The target is a DUF2533 domain-containing protein from Paenibacillus.

Target sequence: MNVHEAITNHTRKQNAHLERFLELENEREAAIEEAIALCIAGEPFSVDAINAATDRINRHARNGISPTRVHVTPDMVREAARKKLK

Starting nanobody, numbered sequentially along its chain: EVQLVESGGGLVQPGGSLRLSCAASGFTFSISTMSWVRQAPGKGLEWVATISGLRGHTDYVDSVKGRFTISRDNAKKSLYLQMNSLRAEDTAVYYCAKDGEFSNGIYSRGQGTLVTVSS

Predicted complex (target, then binder):
């Protein structure tokens, strides 16, 4: 493998790593949106799906260079819902 | 999957008007904070305007206040930018953008629509 092929392969692996991160981030964002929508509607909500996705993002970051995310509490969801209604 | 598709760009003379549209899908549009951002040739992204979801609160960069109006139609999942009194410095690719819920800044944006203001 020449130097050019080695650089191209490294770039391809990093791009795939970031693409997987974006998929996980999309899952987390969708879960956040659902929890906020339930909270706005006055219905029961949970942060479990959000934080399962957060854990997947953080485990993924152990295998390459990608962002991590903080866990979400029910109070964060309530504050976000309150801001959207204000 | 979040999808944002901008339209309405074109060539216009200074002082003219354009209305940009953005069709959104793949997320809960009605509660999402939406923005327009632009990129002039050879420059970085500039935030232009933001509108909150349910209450429709708006904010604008100073250079467009009084000339641009951001609006939304939650039933049609559409975002708009009415641009009046256009100037040469408004020339840019305009992007429709969705903000993240717990991360400040742009979460996703479309491919953009080109606005050229030239005499």
């Amino acid at each position: 493998m020449n130097v050019h092929e080695a650089i191209t392969n490294h770039t391809r692996k990093q791009n795939a790593h970031l693409e997987r991160f974006l998929e996980l981030e999309n899952e987390r964002e969708a879960a956040i949106e659902e929890a906020i929508a339930l909270c706005i509607a006055g219905e029961p909500f949970s942060v479990d799906a959000i934080n399962a996705a957060t854990d997947r993002i953080n485990r993924h970051a152990r295998n390459g260079i990608s962002p991590t995310r903080v866990h979400v509490t029910p109070d964060m969801v309530r504050e976000a819902a309150r801001k959207k209604l204000k | 999957e979040v999808q944002l598709v901008e339209s309405g760009g074109g060539l216009v003379q200074p002082g003219g008007s354009l209305r940009l549209s953005c069709a959104a899908s793949g997320f809960t549009f009605s509660i999402s904070t939406m923005s327009w951002v632009r990129q002039a040739p050879g420059k970085g992204l500039e935030w232009v305007a933001t509108i909150s979801g349910l209450r429709g609160h708006t904010d604008y960069v100073d250079s467009v206040k009084g000339r641009f109006t951001i609006s939304r139609d939650n039933a049609k999942k559409s975002l708009y930018l009415q641009m009046n009194s256009l100037r040469a410095e408004d020339t840019a690719v305009y992007y429709c953008a969705k903000d993240g819920e717990f991360s400040n800044g742009i979460y996703s944006r479309g491919q953009g629509t080109l606005v050229t203001v030239s005499s």

However plausible they look, the structures and binding effects described here are computed, and none has been measured.

## Design 1: position 54

The substitution is L to F at position 54 in the binder's CDR2, where leucine rests against target I40 and K84. For this change, predicted binding to the target is lower. The variant cannot be placed with confidence, so its contacts are unknown, but a rigid ring may fit this spot less well than leucine.

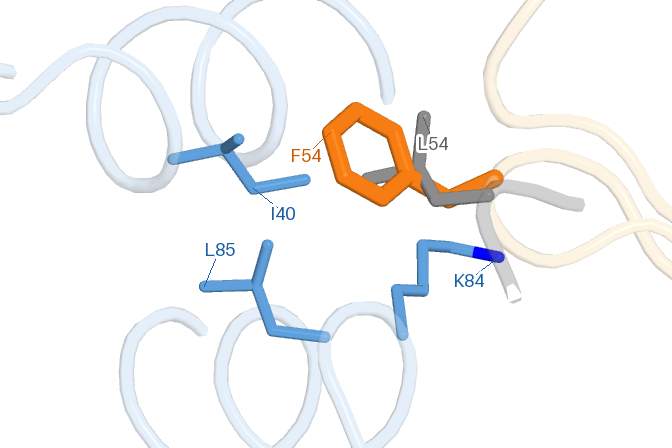
L to F at position 54, with the old side chain gray, the new one orange, and target I40, K84 and L85 blue. These views use one predicted model apiece and draw its polar contacts as dashes; the text counts only contacts that most of the models share.

## Design 2: positions 54 and 103

L to Y at position 54 comes with S to Q at position 103 in CDR3. Binder L54 lies against target I40 and K84, while S103 only grazes target R69. When both enter the starting design, predicted binding declines. No reliable pose emerges. A second aromatic at 54 may share the first one's difficulty, though the glutamine could also contribute.

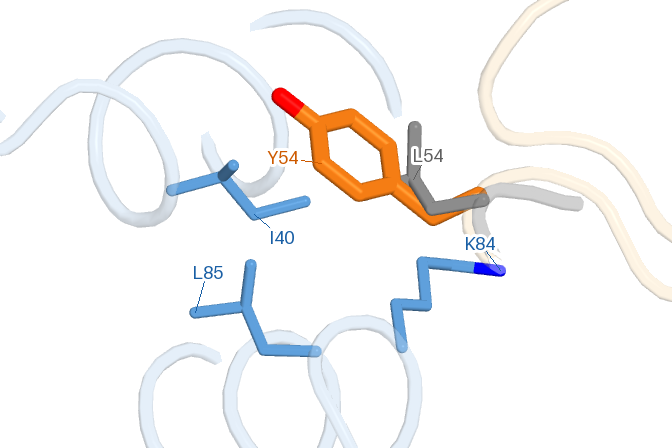
L to Y at position 54, beside target I40, K84 and L85.

## Design 3: positions 99 and 102

This design makes D to N at position 99 and F to M at position 102, both in CDR3. Binder D99 brushes target E29, and F102 sits on a hydrophobic patch of target I32, V72, M76 and A80. With the pair in place, modelled binding falls. The new contacts are uncertain. Flexible methionine may cover the patch less well than a ring, but the lost charge at 99 is another possible cause.

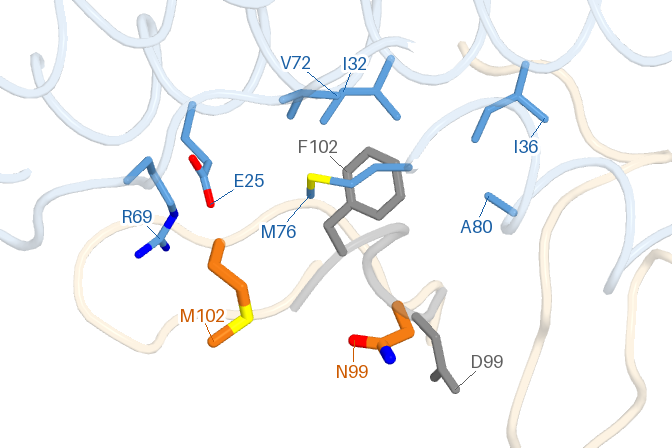
F to M at position 102 and D to N at position 99, overlaid on the earlier pose near target I32, V72, M76 and A80.

## Design 4: position 57

H to F at position 57 replaces a CDR2 histidine that hydrogen-bonds to the backbone of target K86. The substitution is expected to lower affinity sharply. There is no dependable model of the complex, but phenylalanine has no ring nitrogen to make that bond, which may explain the loss.

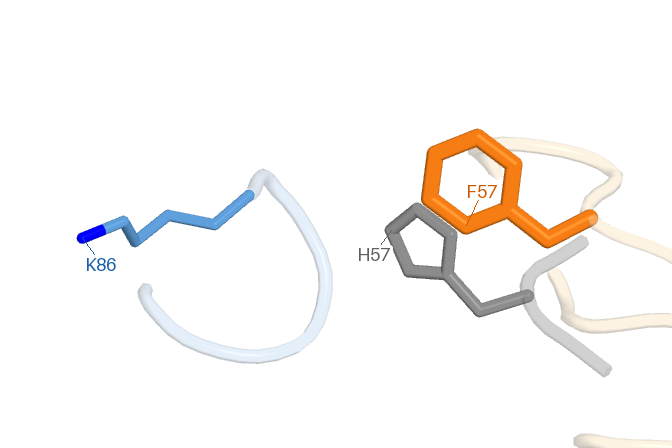
H to F at position 57, next to target K86.

## Design 5: position 28

T to I at position 28 alters a CDR1 residue whose backbone hydrogen-bonds to target E33. For this substitution, predicted binding is much higher. Isoleucine keeps the backbone bond and also packs against E33. It is branched like threonine but larger and nonpolar, so it probably makes better use of the carbon stretch of the glutamate side chain. This variant becomes the working design.

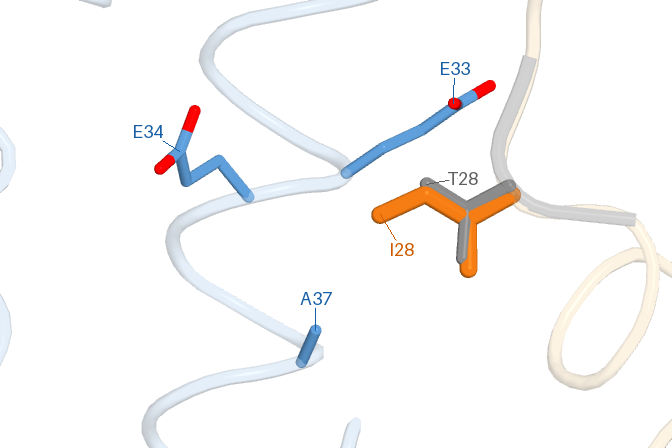
T to I at position 28, with target E33, E34 and A37.

## Design 6: position 27

R replaces a CDR1 residue in only marginal contact with target E33, the substitution being F to R at position 27. When it is introduced into the working design, computed binding declines steeply. No trustworthy pose results. Although arginine might seem suited to an acidic neighbour, the ring may matter more as a support for the binder's own loop.

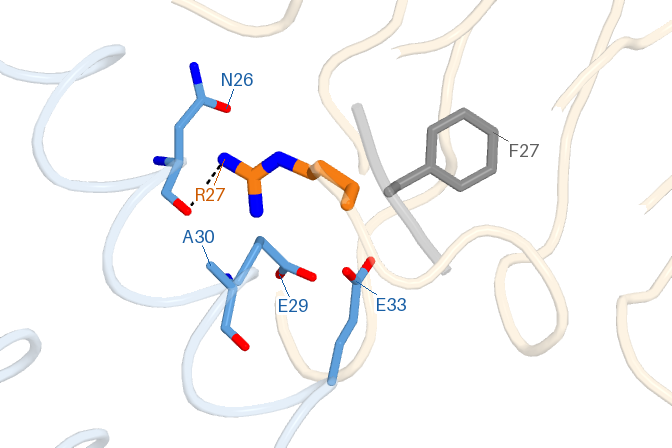
F to R at position 27, near target N26, E29, A30 and E33.

## Design 7: positions 100 and 102

G to K at position 100 is paired with F to L at position 102. Binder G100 scarcely meets target E29, while F102 covers target I32, V72, M76 and A80. With both in place, predicted binding falls a long way, and the binder's placement is unresolved. CDR3 may need glycine's backbone freedom, or leucine may be too small for the patch; the two effects cannot be separated.

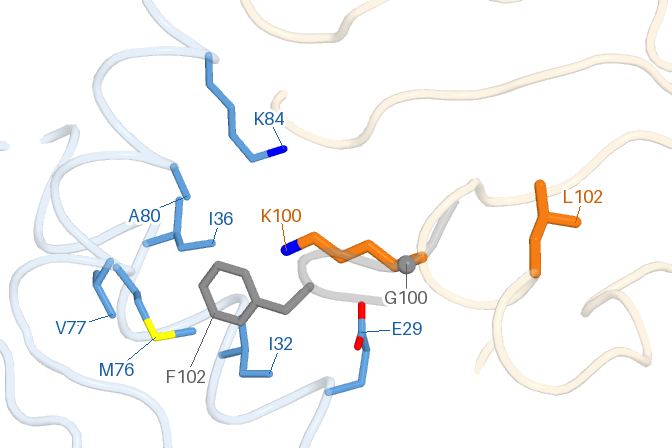
F to L at position 102 and G to K at position 100, laid onto the earlier pose by target E29, I32, M76 and A80.

## Design 8: positions 27 and 102

The substitutions are F to G at position 27, which lightly touches target E33, and F to P at position 102, which occupies the target's hydrophobic patch. Together they are expected to lower affinity greatly. The model settles on no clear pose. Two rings are gone, and glycine and proline can each reshape a loop, so either substitution could be responsible.

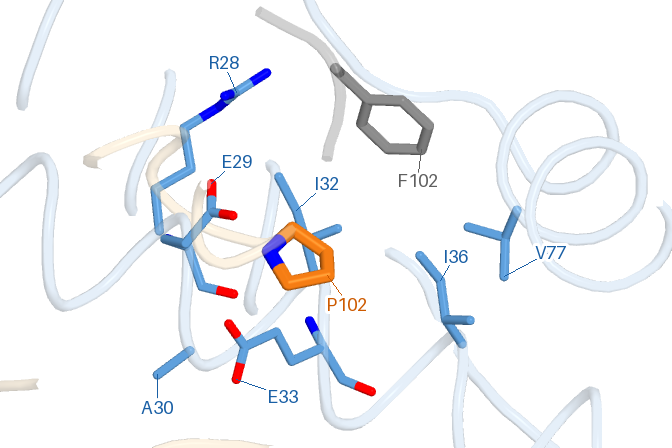
F to P at position 102, superimposed on the earlier pose near target I32, I36 and V77.

## Design 9: position 107

Y to F at position 107 changes a CDR3 tyrosine that lies against target E25 and E29 and hydrogen-bonds to N26. For this substitution, predicted binding is much lower. F107 holds no lasting contact with the target, and the pose shifts. Binder E101 also stops packing against target E29 and moves away from E33. In this sequence background, the hydroxyl may help keep the ring seated.

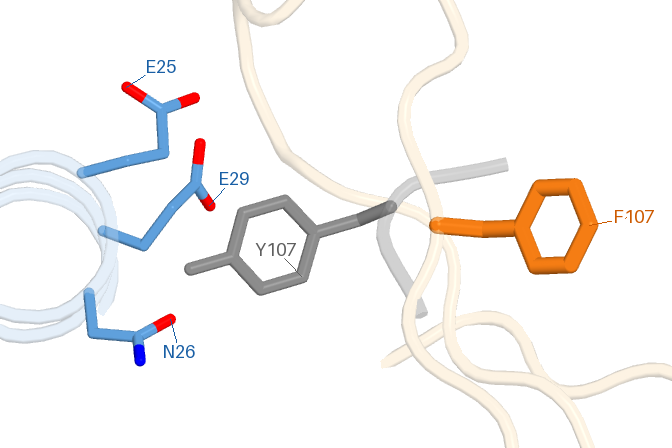
Y to F at position 107, with target E25, N26 and E29.

## Design 10: position 55

R to E at position 55 reverses the charge of a CDR2 residue that leans on target L85 and K86. When it enters the working design, modelled binding declines sharply. The new contacts cannot be assigned. Glutamate may lack the reach to reproduce arginine's packing, and it adds negative charge to a binder facing a site rich in glutamates.

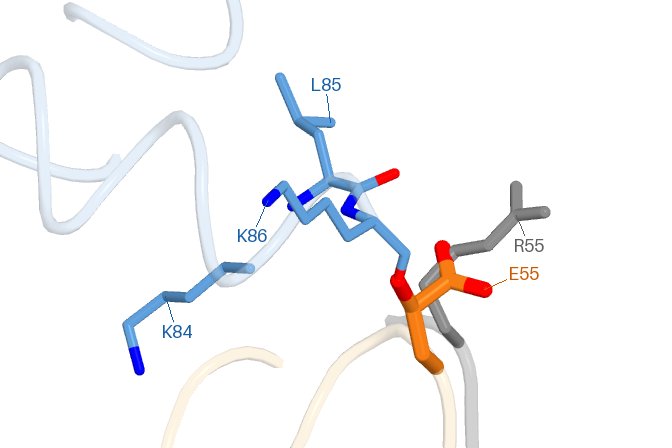
R to E at position 55, beside target K84, L85 and K86.

## Design 11: position 101

The substitution is E to Y at position 101 in CDR3. The glutamate forms a salt bridge with target K84, packs against E29, I32 and I36, and hydrogen-bonds through its backbone to E29. It also sits near the like charges of target E29 and E33. With tyrosine in place, predicted binding falls heavily, and no pose is well supported. Losing the salt bridge and adding bulk probably outweigh any relief from repulsion.

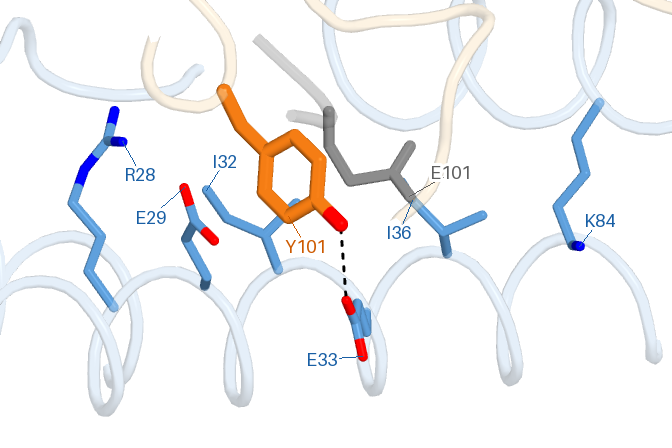
E to Y at position 101, among target E29, I32, E33, I36 and K84.

## Design 12: positions 31 and 52

I to V at position 31 in CDR1 accompanies S to N at position 52 in CDR2. Binder I31 packs against target I36 and K84, and its backbone hydrogen-bonds to K84; S52 has no consistent target contact. The pair is expected to lower affinity substantially. The bound arrangement is unclear. Valine may leave a gap, or asparagine may disturb CDR2, and neither is tested alone.

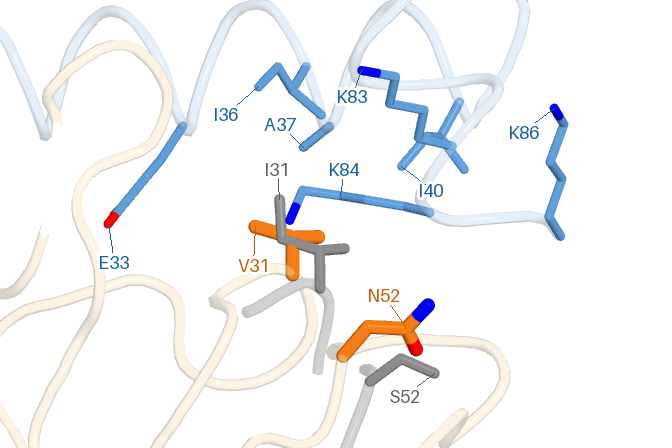
I to V at position 31 and S to N at position 52, with target E33, I36, I40 and K84.

## Design 13: positions 27 and 99

F to Y at position 27 is combined with D to E at position 99. The old residues only skim target E33 and E29, respectively. For this pair, predicted binding is higher. Y27 and E99 touch the same partners just as lightly, so the contacts do not explain the gain. Both substitutions join I28 in the working design.

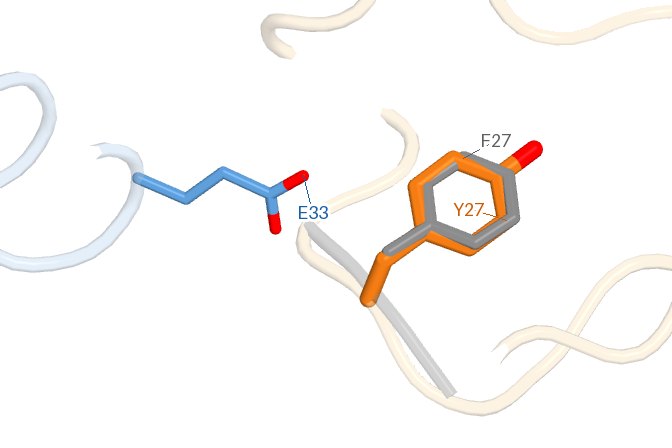
F to Y at position 27, near target E33.

## Design 14: positions 27 and 54

This design makes Y to K at position 27, at the fringe of target E33, and L to I at position 54, which rests on target I40 and K84. When they are introduced, computed binding declines steeply.

Binder K27 gains a salt bridge to target E34, I54 reaches target L85 as well as I40 and K84, and binder S103 picks up a hydrogen bond to target E25. However, the backbone bond from binder I28 to target E33 disappears. Removing the ring at 27 may unsettle CDR1 at a cost the new contacts cannot repay, though I54 may share the blame.

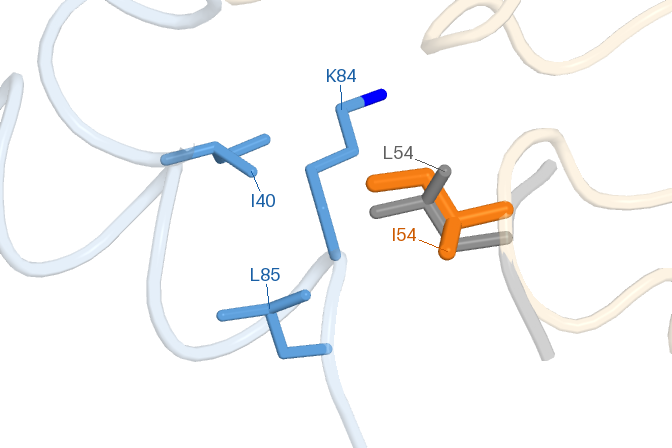
L to I at position 54, with target I40, K84 and L85.

## Design 15: positions 27 and 107

Y to F at position 27 restores the starting residue, and Y to F at position 107 is made alongside it. Binder Y27 grazes target E33, while Y107 lies against target E25 and E29 and hydrogen-bonds to N26. With both in place, predicted binding rises. F27 remains peripheral, and F107 gives up the hydrogen bond but packs against all of E25, N26 and E29.

This variant differs from design 9 only in having E rather than D at 99, yet it fares much better. The longer acid may help CDR3 seat a ring that has no hydroxyl, although no contact shows how. This becomes the working design, carrying I28, E99 and F107.

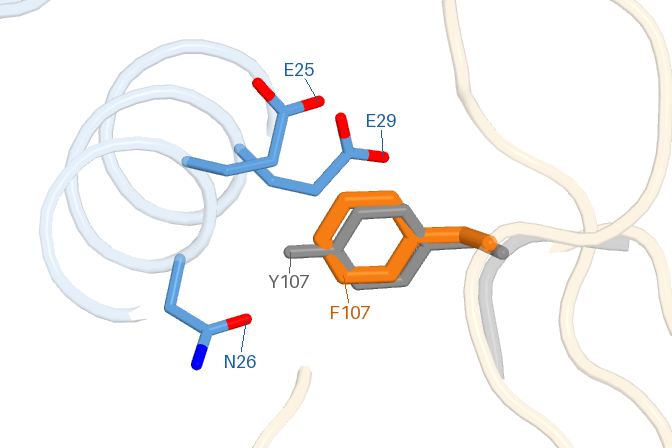
Y to F at position 107, beside target E25, N26 and E29.

## Design 16: position 98

K to N at position 98 replaces a CDR3 lysine that forms salt bridges with target E29 and E33. The substitution is expected to lower affinity greatly. No convincing pose is found. Short, neutral asparagine cannot make those bridges, and it may leave binder E101 facing the same glutamates with less positive charge to offset the repulsion.

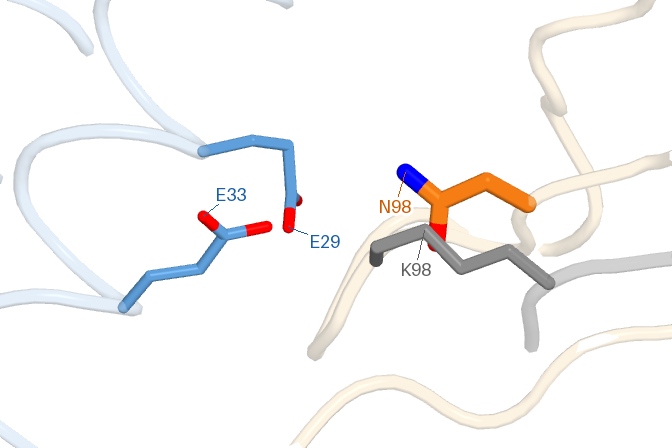
K to N at position 98, with target E29 and E33.

## Design 17: positions 102 and 107

F to W at position 102 comes with F to G at position 107. The first ring covers target I32, V72, M76 and A80, and the second lies along E25, N26 and E29. For this pair, predicted binding is much lower. W102 keeps the patch and adds target V77, but G107 makes no stable contact, and binder E101 no longer packs against target E29. The missing ring at 107 is the likelier cause, though tryptophan's own effect is unknown.

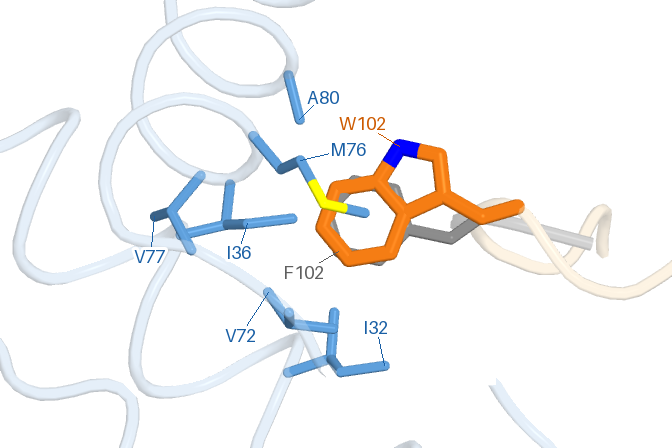
F to W at position 102, among target I32, V72, M76, V77 and A80.

## Design 18: position 101

E to D at position 101 shortens the acid that pairs with target K84 and lies against E29, I32 and I36. When it is introduced into the working design, modelled binding declines sharply. Aspartate retains the salt bridge, the backbone bond to E29 and the packing on I32 and I36. The pose shifts, however: D101 does not pack against E29, and binder I31 loses its contact with target E33. Length appears to matter here as well as charge.

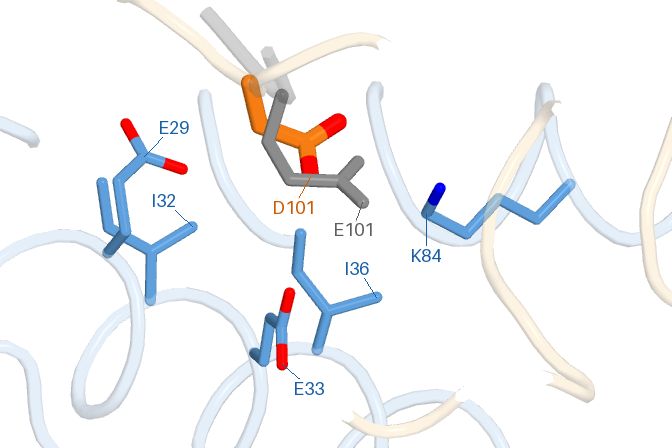
E to D at position 101, with target E29, I32, E33, I36 and K84.

## The final design

The best overall is design 15, predicted to bind far better than the start. It carries T to I at position 28, D to E at position 99 and Y to F at position 107.

Final sequence: EVQLVESGGGLVQPGGSLRLSCAASGFIFSISTMSWVRQAPGKGLEWVATISGLRGHTDYVDSVKGRFTISRDNAKKSLYLQMNSLRAEDTAVYYCAKEGEFSNGIFSRGQGTLVTVSS

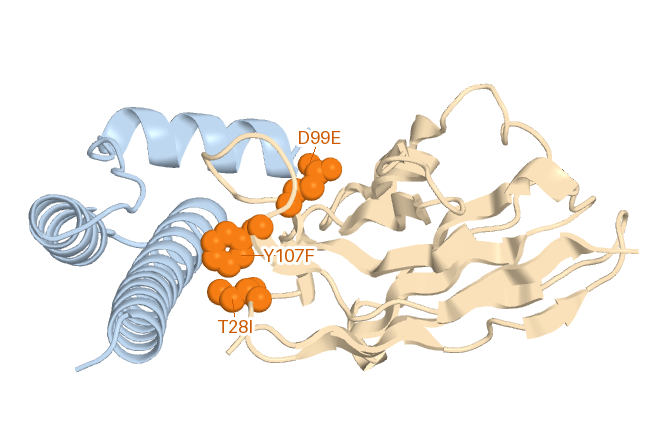
The whole final complex, with the target pale blue, the binder pale orange and the side chains that differ from the start as orange spheres.

## What the predictions favor

The confidently modelled final interface spans an acidic helical face, a hydrophobic patch and the end of the target chain. In CDR3, the predictions favor a positive K98 between target E29 and E33, and a full-length glutamate at 101 reaching target K84. They keep F102 on target I32, V72, M76 and A80, although every alternative there comes with a second substitution. Position 107 calls for a ring along target E25, N26 and E29, with phenylalanine favored only alongside binder E99.

In CDR1, the favored residues are isoleucine at 28 against target E33, isoleucine at 31 against target I36 and K84, and an aromatic at 27, despite its slight contact. In CDR2, they are leucine at 54 against target I40 and K84, a long, positive R55 along L85 and K86, and a hydrogen-bonding H57 at the K86 backbone.

The predictions argue against aromatics at 54, an acid at 55, a nonpolar ring at 57, a short neutral residue at 98, a shorter or bulkier residue at 101, and removal of the ring at 27 or 107. They also caution against counting on an added contact: a variant can gain a salt bridge and still have much weaker predicted binding.